Reshaping a minibinder against a GNAT family N-acetyltransferase

The binder covers a mostly helical surface near the N-terminus of a GNAT family N-acetyltransferase from an unclassified Acutalibacter. Aromatic and aliphatic side chains make up much of this patch, alongside a glycine and a glutamate. The 66-residue minibinder lays its first two helices across it. All structures and outcomes here are predictions from computation, and none has been checked by experiment.

Target sequence, possibly one domain of the protein: MELRKITFRNVSEIAALSVREDQQEFVAPNWLSLGEAYVVLSDGAWARAFGLYEGDEPVGFAMFGYGPLPEESEDVQGSYSLWRFMIDQKYQGRGLGKQAMQVCLGYLSTHPFRPAEKVWLSYEPENQAARALYHKFGFRENGRMCGKEIVAERTL

Starting binder: SNEAYIELFLELVRVLRQGEIDEDDFTELFLELRRRYRKDDFNNEEDKEEFLDLIEKFVERRKEQQ

The predicted pose of the binder on its target:
Amino acid sequence: MELRKITFRNVSEIAALSVREDQQEFVAPNWLSLGEAYVVLSDGAWARAFGLYEGDEPVGFAMFGYGPLPEESEDVQGSYSLWRFMIDQKYQGRGLGKQAMQVCLGYLSTHPFRPAEKVWLSYEPENQAARALYHKFGFRENGRMCGKEIVAERTL
Amino acid sequence: SNEAYIELFLELVRVLRQGEIDEDDFTELFLELRRRYRKDDFNNEEDKEEFLDLIEKFVERRKEQQ
């Protein structure tokens, strides 16, 4: 499992990845995430989007921010976010979500932009599979909400 | 969420890469695509063709300015 930059050569195959239909209400489509990353960078904030790869096979997508991004609370100042995270539906149920989370946290632990003590994410309460994965990796809810989503964080 | 949005986004990427629109035009078109997605405004092939026509208007506007 590795993170690879998004380029003109791979943007189409990453944009084509999707979660199961019953999960699509919880996960932004990758085209939307890619466009938002582009706009955020144009505003001078830090975001990075990656394909998740097994060998040469694209299996997922991950995107990170450094807070606060536009629309984010000042409470996240100086922290990383796991802004988007998905595994394509045909690759789910193979332990790849765990491997993907390991490489994502490994990347953020290098402090790729600036030093930070923590990483946060948010998820919809109904998304029990995501909650279970995040808890397994040490994320704990902190009592905050991001819209309708529950905020969870962990130390880096 | 559906194949139409992916196709339109990739068309935006294509015209940006080819220099047919600039970064400001890409941002404007992307934000409009996002607005339509959030309002669930794409229900048929005519909506897709309308957005393709919008992209072409931006491409032609840039040609006229050169």

Each candidate adds substitutions to the template, the best design up to that point, and is compared with it. Substitutions always refer to the binder.

1. Predicted affinity after R17K and E23S stands above that of the template, here the starting binder. In helix 1, Lys17 rests against the target's Phe8 as the arginine did. In helix 2, Glu23 lay against the target's Tyr38, whereas the shorter Ser23 forms a hydrogen bond to it. That bond is a plausible source of the gain, though the substitutions are not tested separately. Both enter the template.

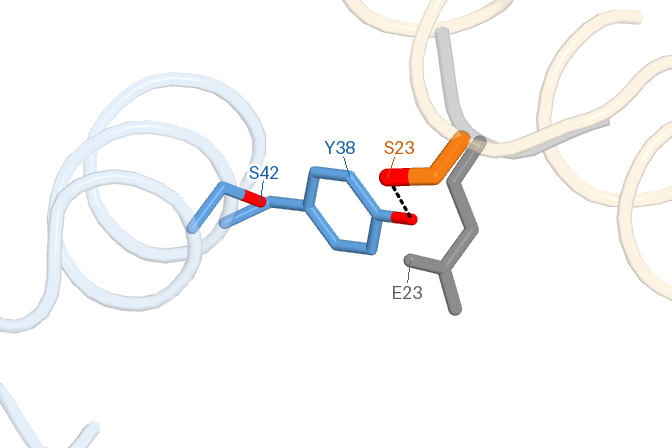
E23S beside the target's Tyr38 and Ser42, with the old side chain gray, the new one orange and target residues blue. Only one of the repeated predictions is pictured each time, with dashes for its possible hydrogen bonds; only those that persist from model to model count as bonds in the text.

2. Introduce Y5F, F9L and R34K, and what you get is a steep decline in predicted binding. The candidate has no reliable bound position. In the template, Tyr5 and Phe9 of helix 1 both touch the target's Trp31, and Phe9 also reaches its Leu34 and Gly35. Arg34 in helix 2 meets the target's Leu32 and forms a salt bridge with its Glu36. Though conservative on paper, the changes remove a hydroxyl, a ring and a guanidinium group, any of which could matter. The template stays.

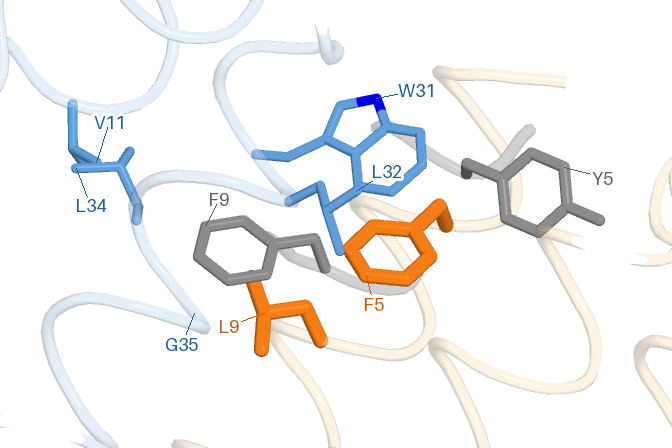
F9L and Y5F with the target's Val11, Trp31, Leu32, Leu34 and Gly35.

3. The modelled affinity conferred by N2R, V13I and S23V trails that of the template. At the start of helix 1, Asn2 grazes the target's Pro29 and Trp31, and arginine makes similarly faint contacts around Pro29. Ile13 keeps the valine's contact with the target's Phe8. Val23 touches the target's Tyr38 but lacks a hydroxyl, so the lost hydrogen bond may explain the drop. None is kept.

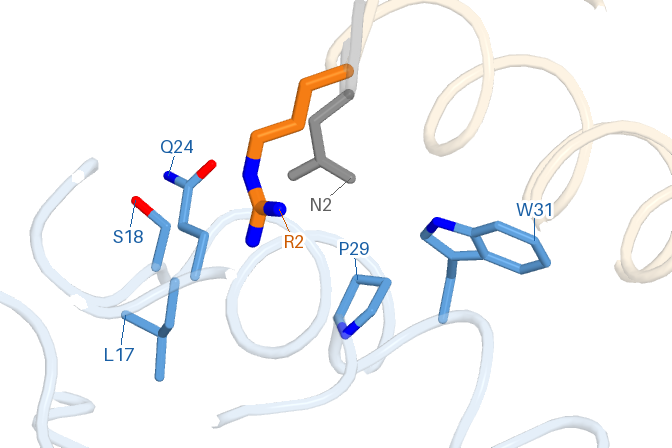
N2R with the target's Leu17, Ser18, Gln24, Pro29 and Trp31.

4. Combining N2Q, T27V and N43R yields a binder predicted to grip the target more firmly than the template does. The longer Gln2 settles against the target's Pro29 and hydrogen bonds to its Trp31. In helix 2, Val27 swaps threonine's hydroxyl for a methyl and touches the target's Tyr38 as well as Val39, which suits this nonpolar spot. Loop position 43 makes no lasting contact before or after. Either interface change could be helping, and all three are carried forward.

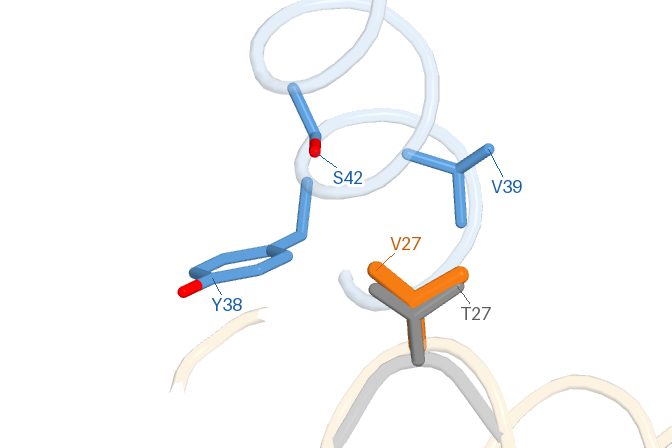
T27V with the target's Tyr38, Val39 and Ser42.

5. With Y5F, L33E and R38K, computed affinity stands far below the template's. Phe5 still meets the target's Trp31, but in helix 2 Glu33 gives up leucine's contact with that ring, and Lys38 loses arginine's salt bridge to the target's Glu36. The binder's Leu10 also parts from the target's Val11. A carboxylate is probably a poor neighbor for the tryptophan, and keeping a positive charge does not here preserve the salt bridge. The candidate is dropped.

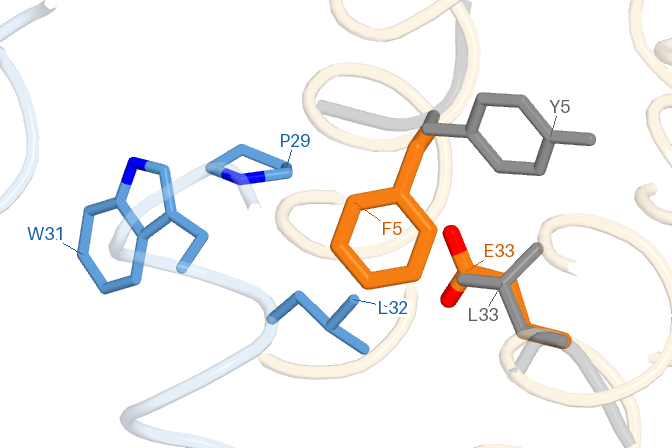
Y5F and L33E with the target's Pro29, Trp31 and Leu32, the old binder laid onto the new pose.

6. Introduce I6E and L52Q, and predicted binding hardly shifts. Glu6 in helix 1 lies against the target's Ala15 as isoleucine did, suggesting that the carbon stem of a polar side chain can serve here. Position 52 in helix 3 has no stable target contact in either form. The template is unchanged.

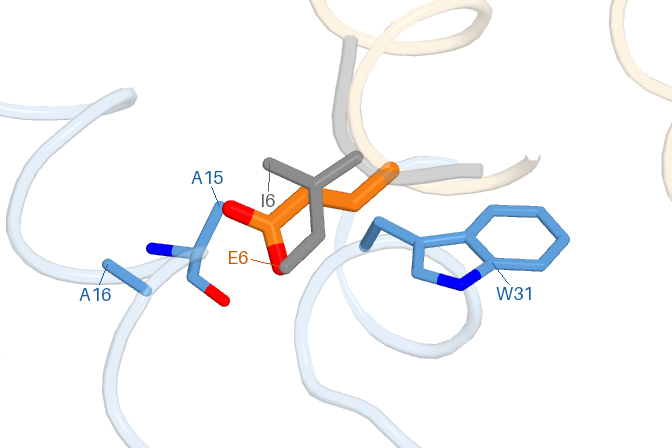
I6E with the target's Ala15, Ala16 and Trp31.

7. The affinity expected from F9L, F26R and F30L trails the template's by a wide margin. No convincing complex emerges. In the template's helix 2, Phe26 meets the target's Tyr38, while Phe30 spans its Trp31, Leu32, Gly35, Glu36 and Val39. Phe9 and Phe30 both cover the target's Gly35, whose lack of a side chain leaves room for broad rings. Leucines probably underfill that space, and Arg26 brings charge to an aromatic contact. All are discarded.

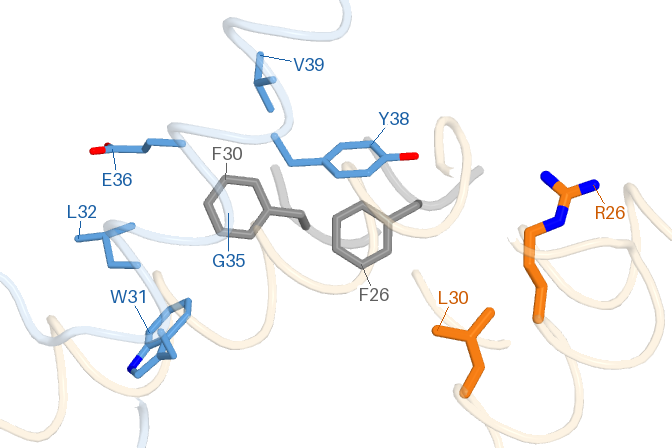
F30L and F26R with the target's Trp31, Leu32, Gly35, Glu36, Tyr38 and Val39, the variant laid onto the earlier design's pose.

8. Together, Q2M, V13D and V27N yield a binder predicted to hold the target far less firmly than the template. Its placement is uncertain. Methionine cannot reproduce Gln2's hydrogen bond to the target's Trp31. The other substitutions put a charge beside the target's Phe8 and an amide beside its Tyr38 and Val39, where shedding water is likely to be costly. The template stands.

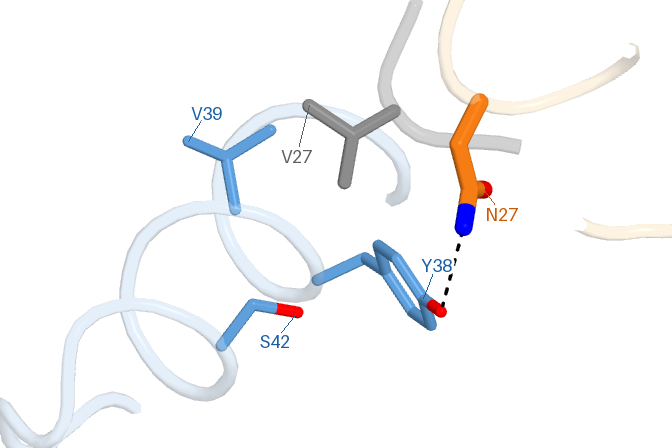
V27N with the target's Tyr38, Val39 and Ser42.

9. Modelled affinity after Y5A, V13L and F30P falls well below that of the template. The binder finds no dependable position. Alanine removes the ring that met the target's Trp31, and leucine alters the shape facing its Phe8. Proline both sacrifices Phe30's broad contact and may distort helix 2, making it a strong suspect. None is adopted.

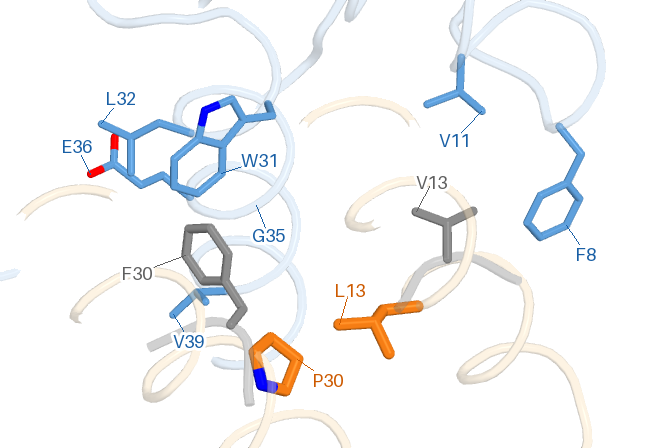
F30P and V13L with the target's Phe8, Val11, Trp31, Leu32, Gly35, Glu36 and Val39, the variant laid onto the earlier design's pose.

10. Introduce Y5W, F9L and V27A, and the prediction is a large decline in binding. Trp5 and Leu9 both touch the target's Trp31, and the binder's Ile6 joins them, but Leu9 no longer reaches the target's Leu34 or Gly35. Ala27 leaves the target's Tyr38 and only brushes its Val39, and the binder's Ser23 loses its hydrogen bond. Crowding around the tryptophan seems not to compensate for thinner coverage elsewhere. The template is retained.

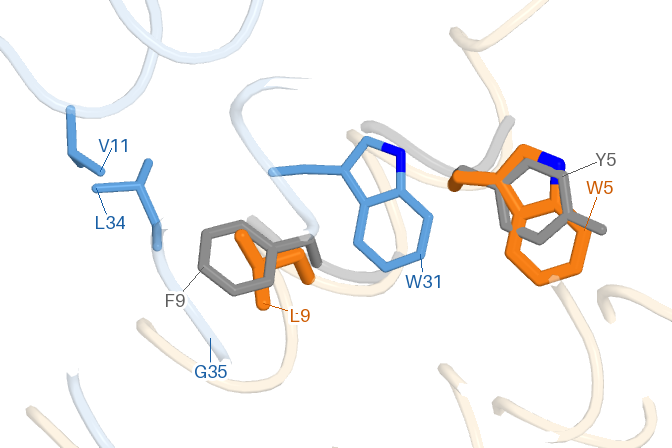
F9L and Y5W with the target's Val11, Trp31, Leu34 and Gly35.

11. The predicted affinity conferred by F9I and L33F lags far behind the template's. There is no trustworthy bound arrangement to inspect. Both original residues touch the target's Trp31, and moving the ring from helix 1 to helix 2 keeps the pair hydrophobic while changing its shape. The result suggests that fit matters as well as greasiness. Neither is kept.

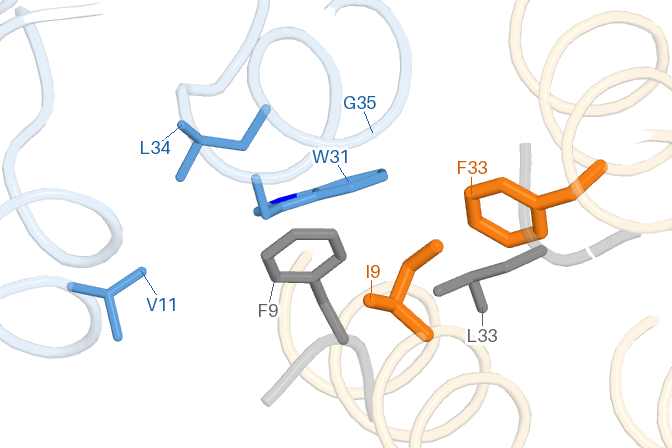
F9I and L33F with the target's Val11, Trp31, Leu34 and Gly35.

12. The set Y5F, K17A and Y37D yields a binder expected to grip much less firmly than the template. The complex cannot be modelled reliably. Tyr37 in helix 2 had covered the target's Pro29, Trp31 and Leu32, a nonpolar surface ill suited to a short, charged aspartate. Alanine also removes the chain that reached the target's Phe8, and position 5 loses its hydroxyl, so the cause may be shared. The candidate is set aside.

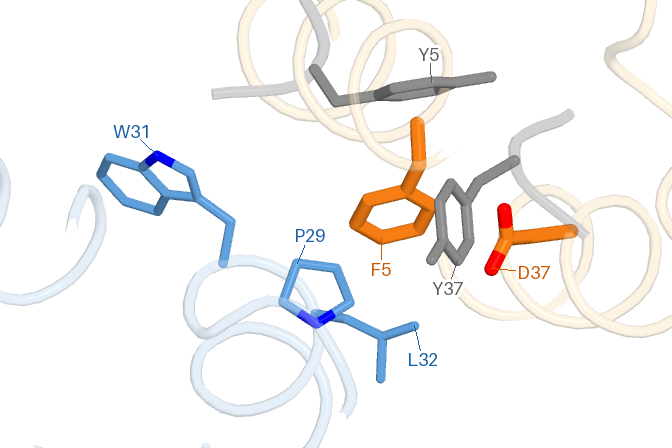
Y37D and Y5F with the target's Pro29, Trp31 and Leu32.

13. After L10V and Y37M, predicted affinity sits far beneath the template's. In helix 1, the shorter Val10 keeps the target's Ser12 but loses its Val11. Met37 retains the target's Trp31 and Leu32 but misses Pro29. Prolines stack well against aromatic rings, so nonpolar character alone may be insufficient here. The template remains.

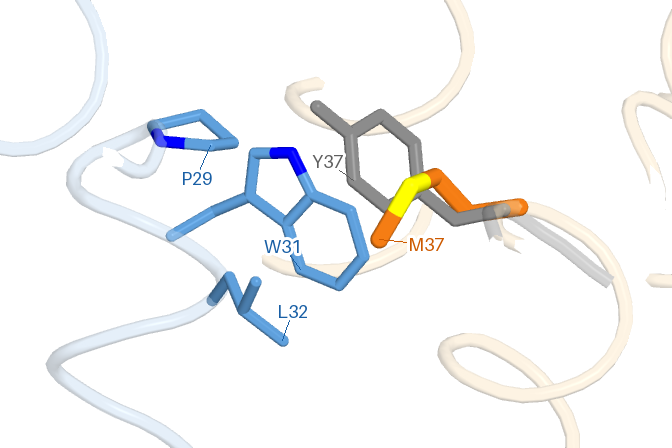
Y37M with the target's Pro29, Trp31 and Leu32.

14. Introduce L16I, K17E and L31Y, and computed binding stays about the same. Ile16 in helix 1 only skims the target's Tyr38, which leucine met fully, while Tyr31 in helix 2 firms up a marginal contact with the target's Val39. These effects may cancel. Glu17 still touches the target's Phe8 despite the reversed charge, hinting that its carbon chain makes the contact. Nothing is carried forward.

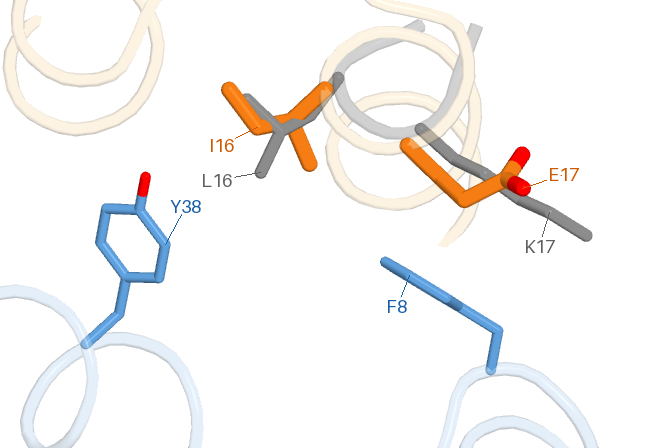
K17E and L16I with the target's Phe8 and Tyr38.

15. The modelled affinity conferred by F9Y and F26L falls far short of the template's. Tyr9 keeps the target's Trp31 and Leu34 but loses Gly35, while Leu26 still touches its Tyr38. The binder's Ile6 separates from the target's Ala15, and its Leu16 and Ser23 lose their contact and hydrogen bond, respectively, with Tyr38. An added hydroxyl or a missing ring may be shifting the whole binder. Both are rejected.

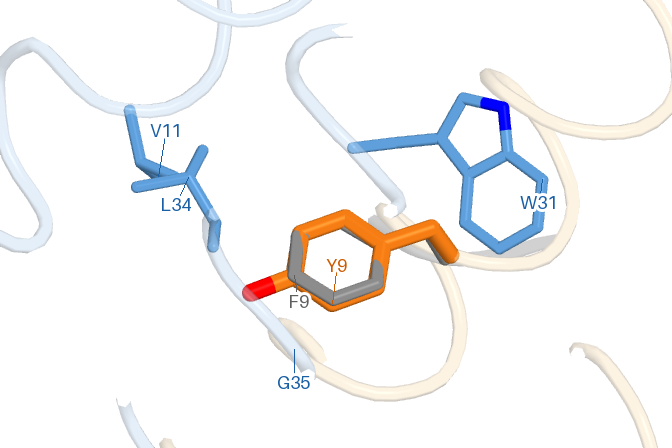
F9Y with the target's Val11, Trp31, Leu34 and Gly35.

16. Adding I6R, F42I and D53R yields a binder predicted to grip the target more firmly than the template. Arg6 lies against the target's Ala15 as isoleucine did. Loop position 42 and helix 3 position 53 have no persistent target contacts before or after, so the contacts do not explain the gain. All three are kept.

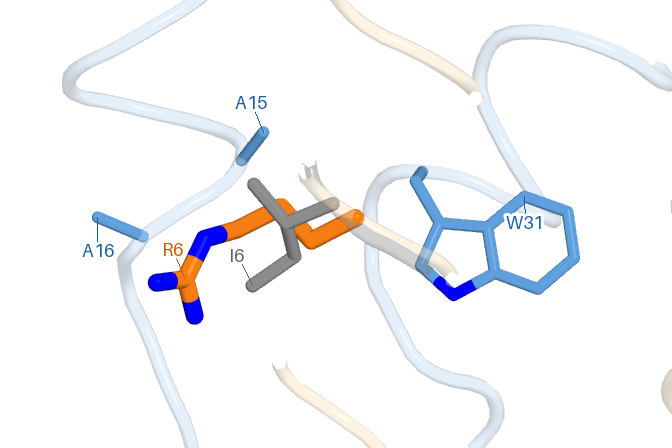
I6R with the target's Ala15, Ala16 and Trp31.

This last candidate is the best overall, with a confidently modelled interface and predicted binding far stronger than at the start. It carries N2Q, I6R, R17K, E23S, T27V, F42I, N43R and D53R, although Gln2's earlier contacts do not feature in the final interface.

Final binder: SQEAYRELFLELVRVLKQGEIDSDDFVELFLELRRRYRKDDIRNEEDKEEFLRLIEKFVERRKEQQ

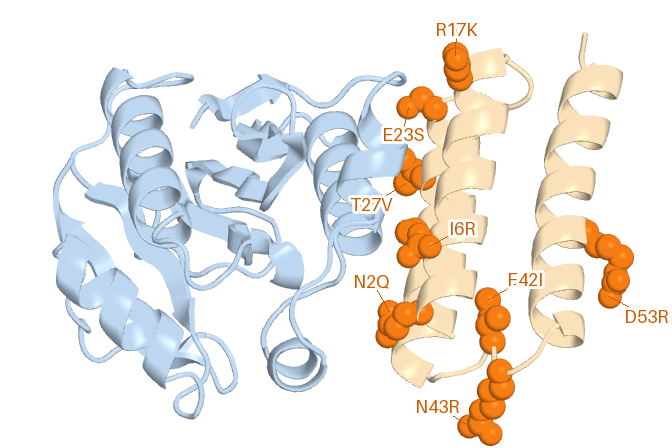
The final complex, with the target pale blue, the binder pale orange and side chains that differ from the start as orange spheres.

The predictions favor a closely fitted nonpolar cover around the target's Trp31 and Gly35, supplied by the binder's Tyr5, Phe9, Phe30, Leu33 and Tyr37. Every candidate altering this group is predicted to bind far less well, although each carries several substitutions. Around the target's Tyr38 and Val39, the favored binder has hydrophobic Leu16, Phe26 and Val27 and a small hydrogen-bonding Ser23. Its Leu10 reaches the target's Val11, Val13 meets the target's Phe8, and Arg34 and Arg38 pair with the target's Glu36. Binder positions 6 and 17 appear to accept either charge on a sufficiently long side chain. The predictions argue against shrinking the central rings, placing charges in the nonpolar core, putting proline in helix 2, or assuming that a chemically similar residue will fit equally well.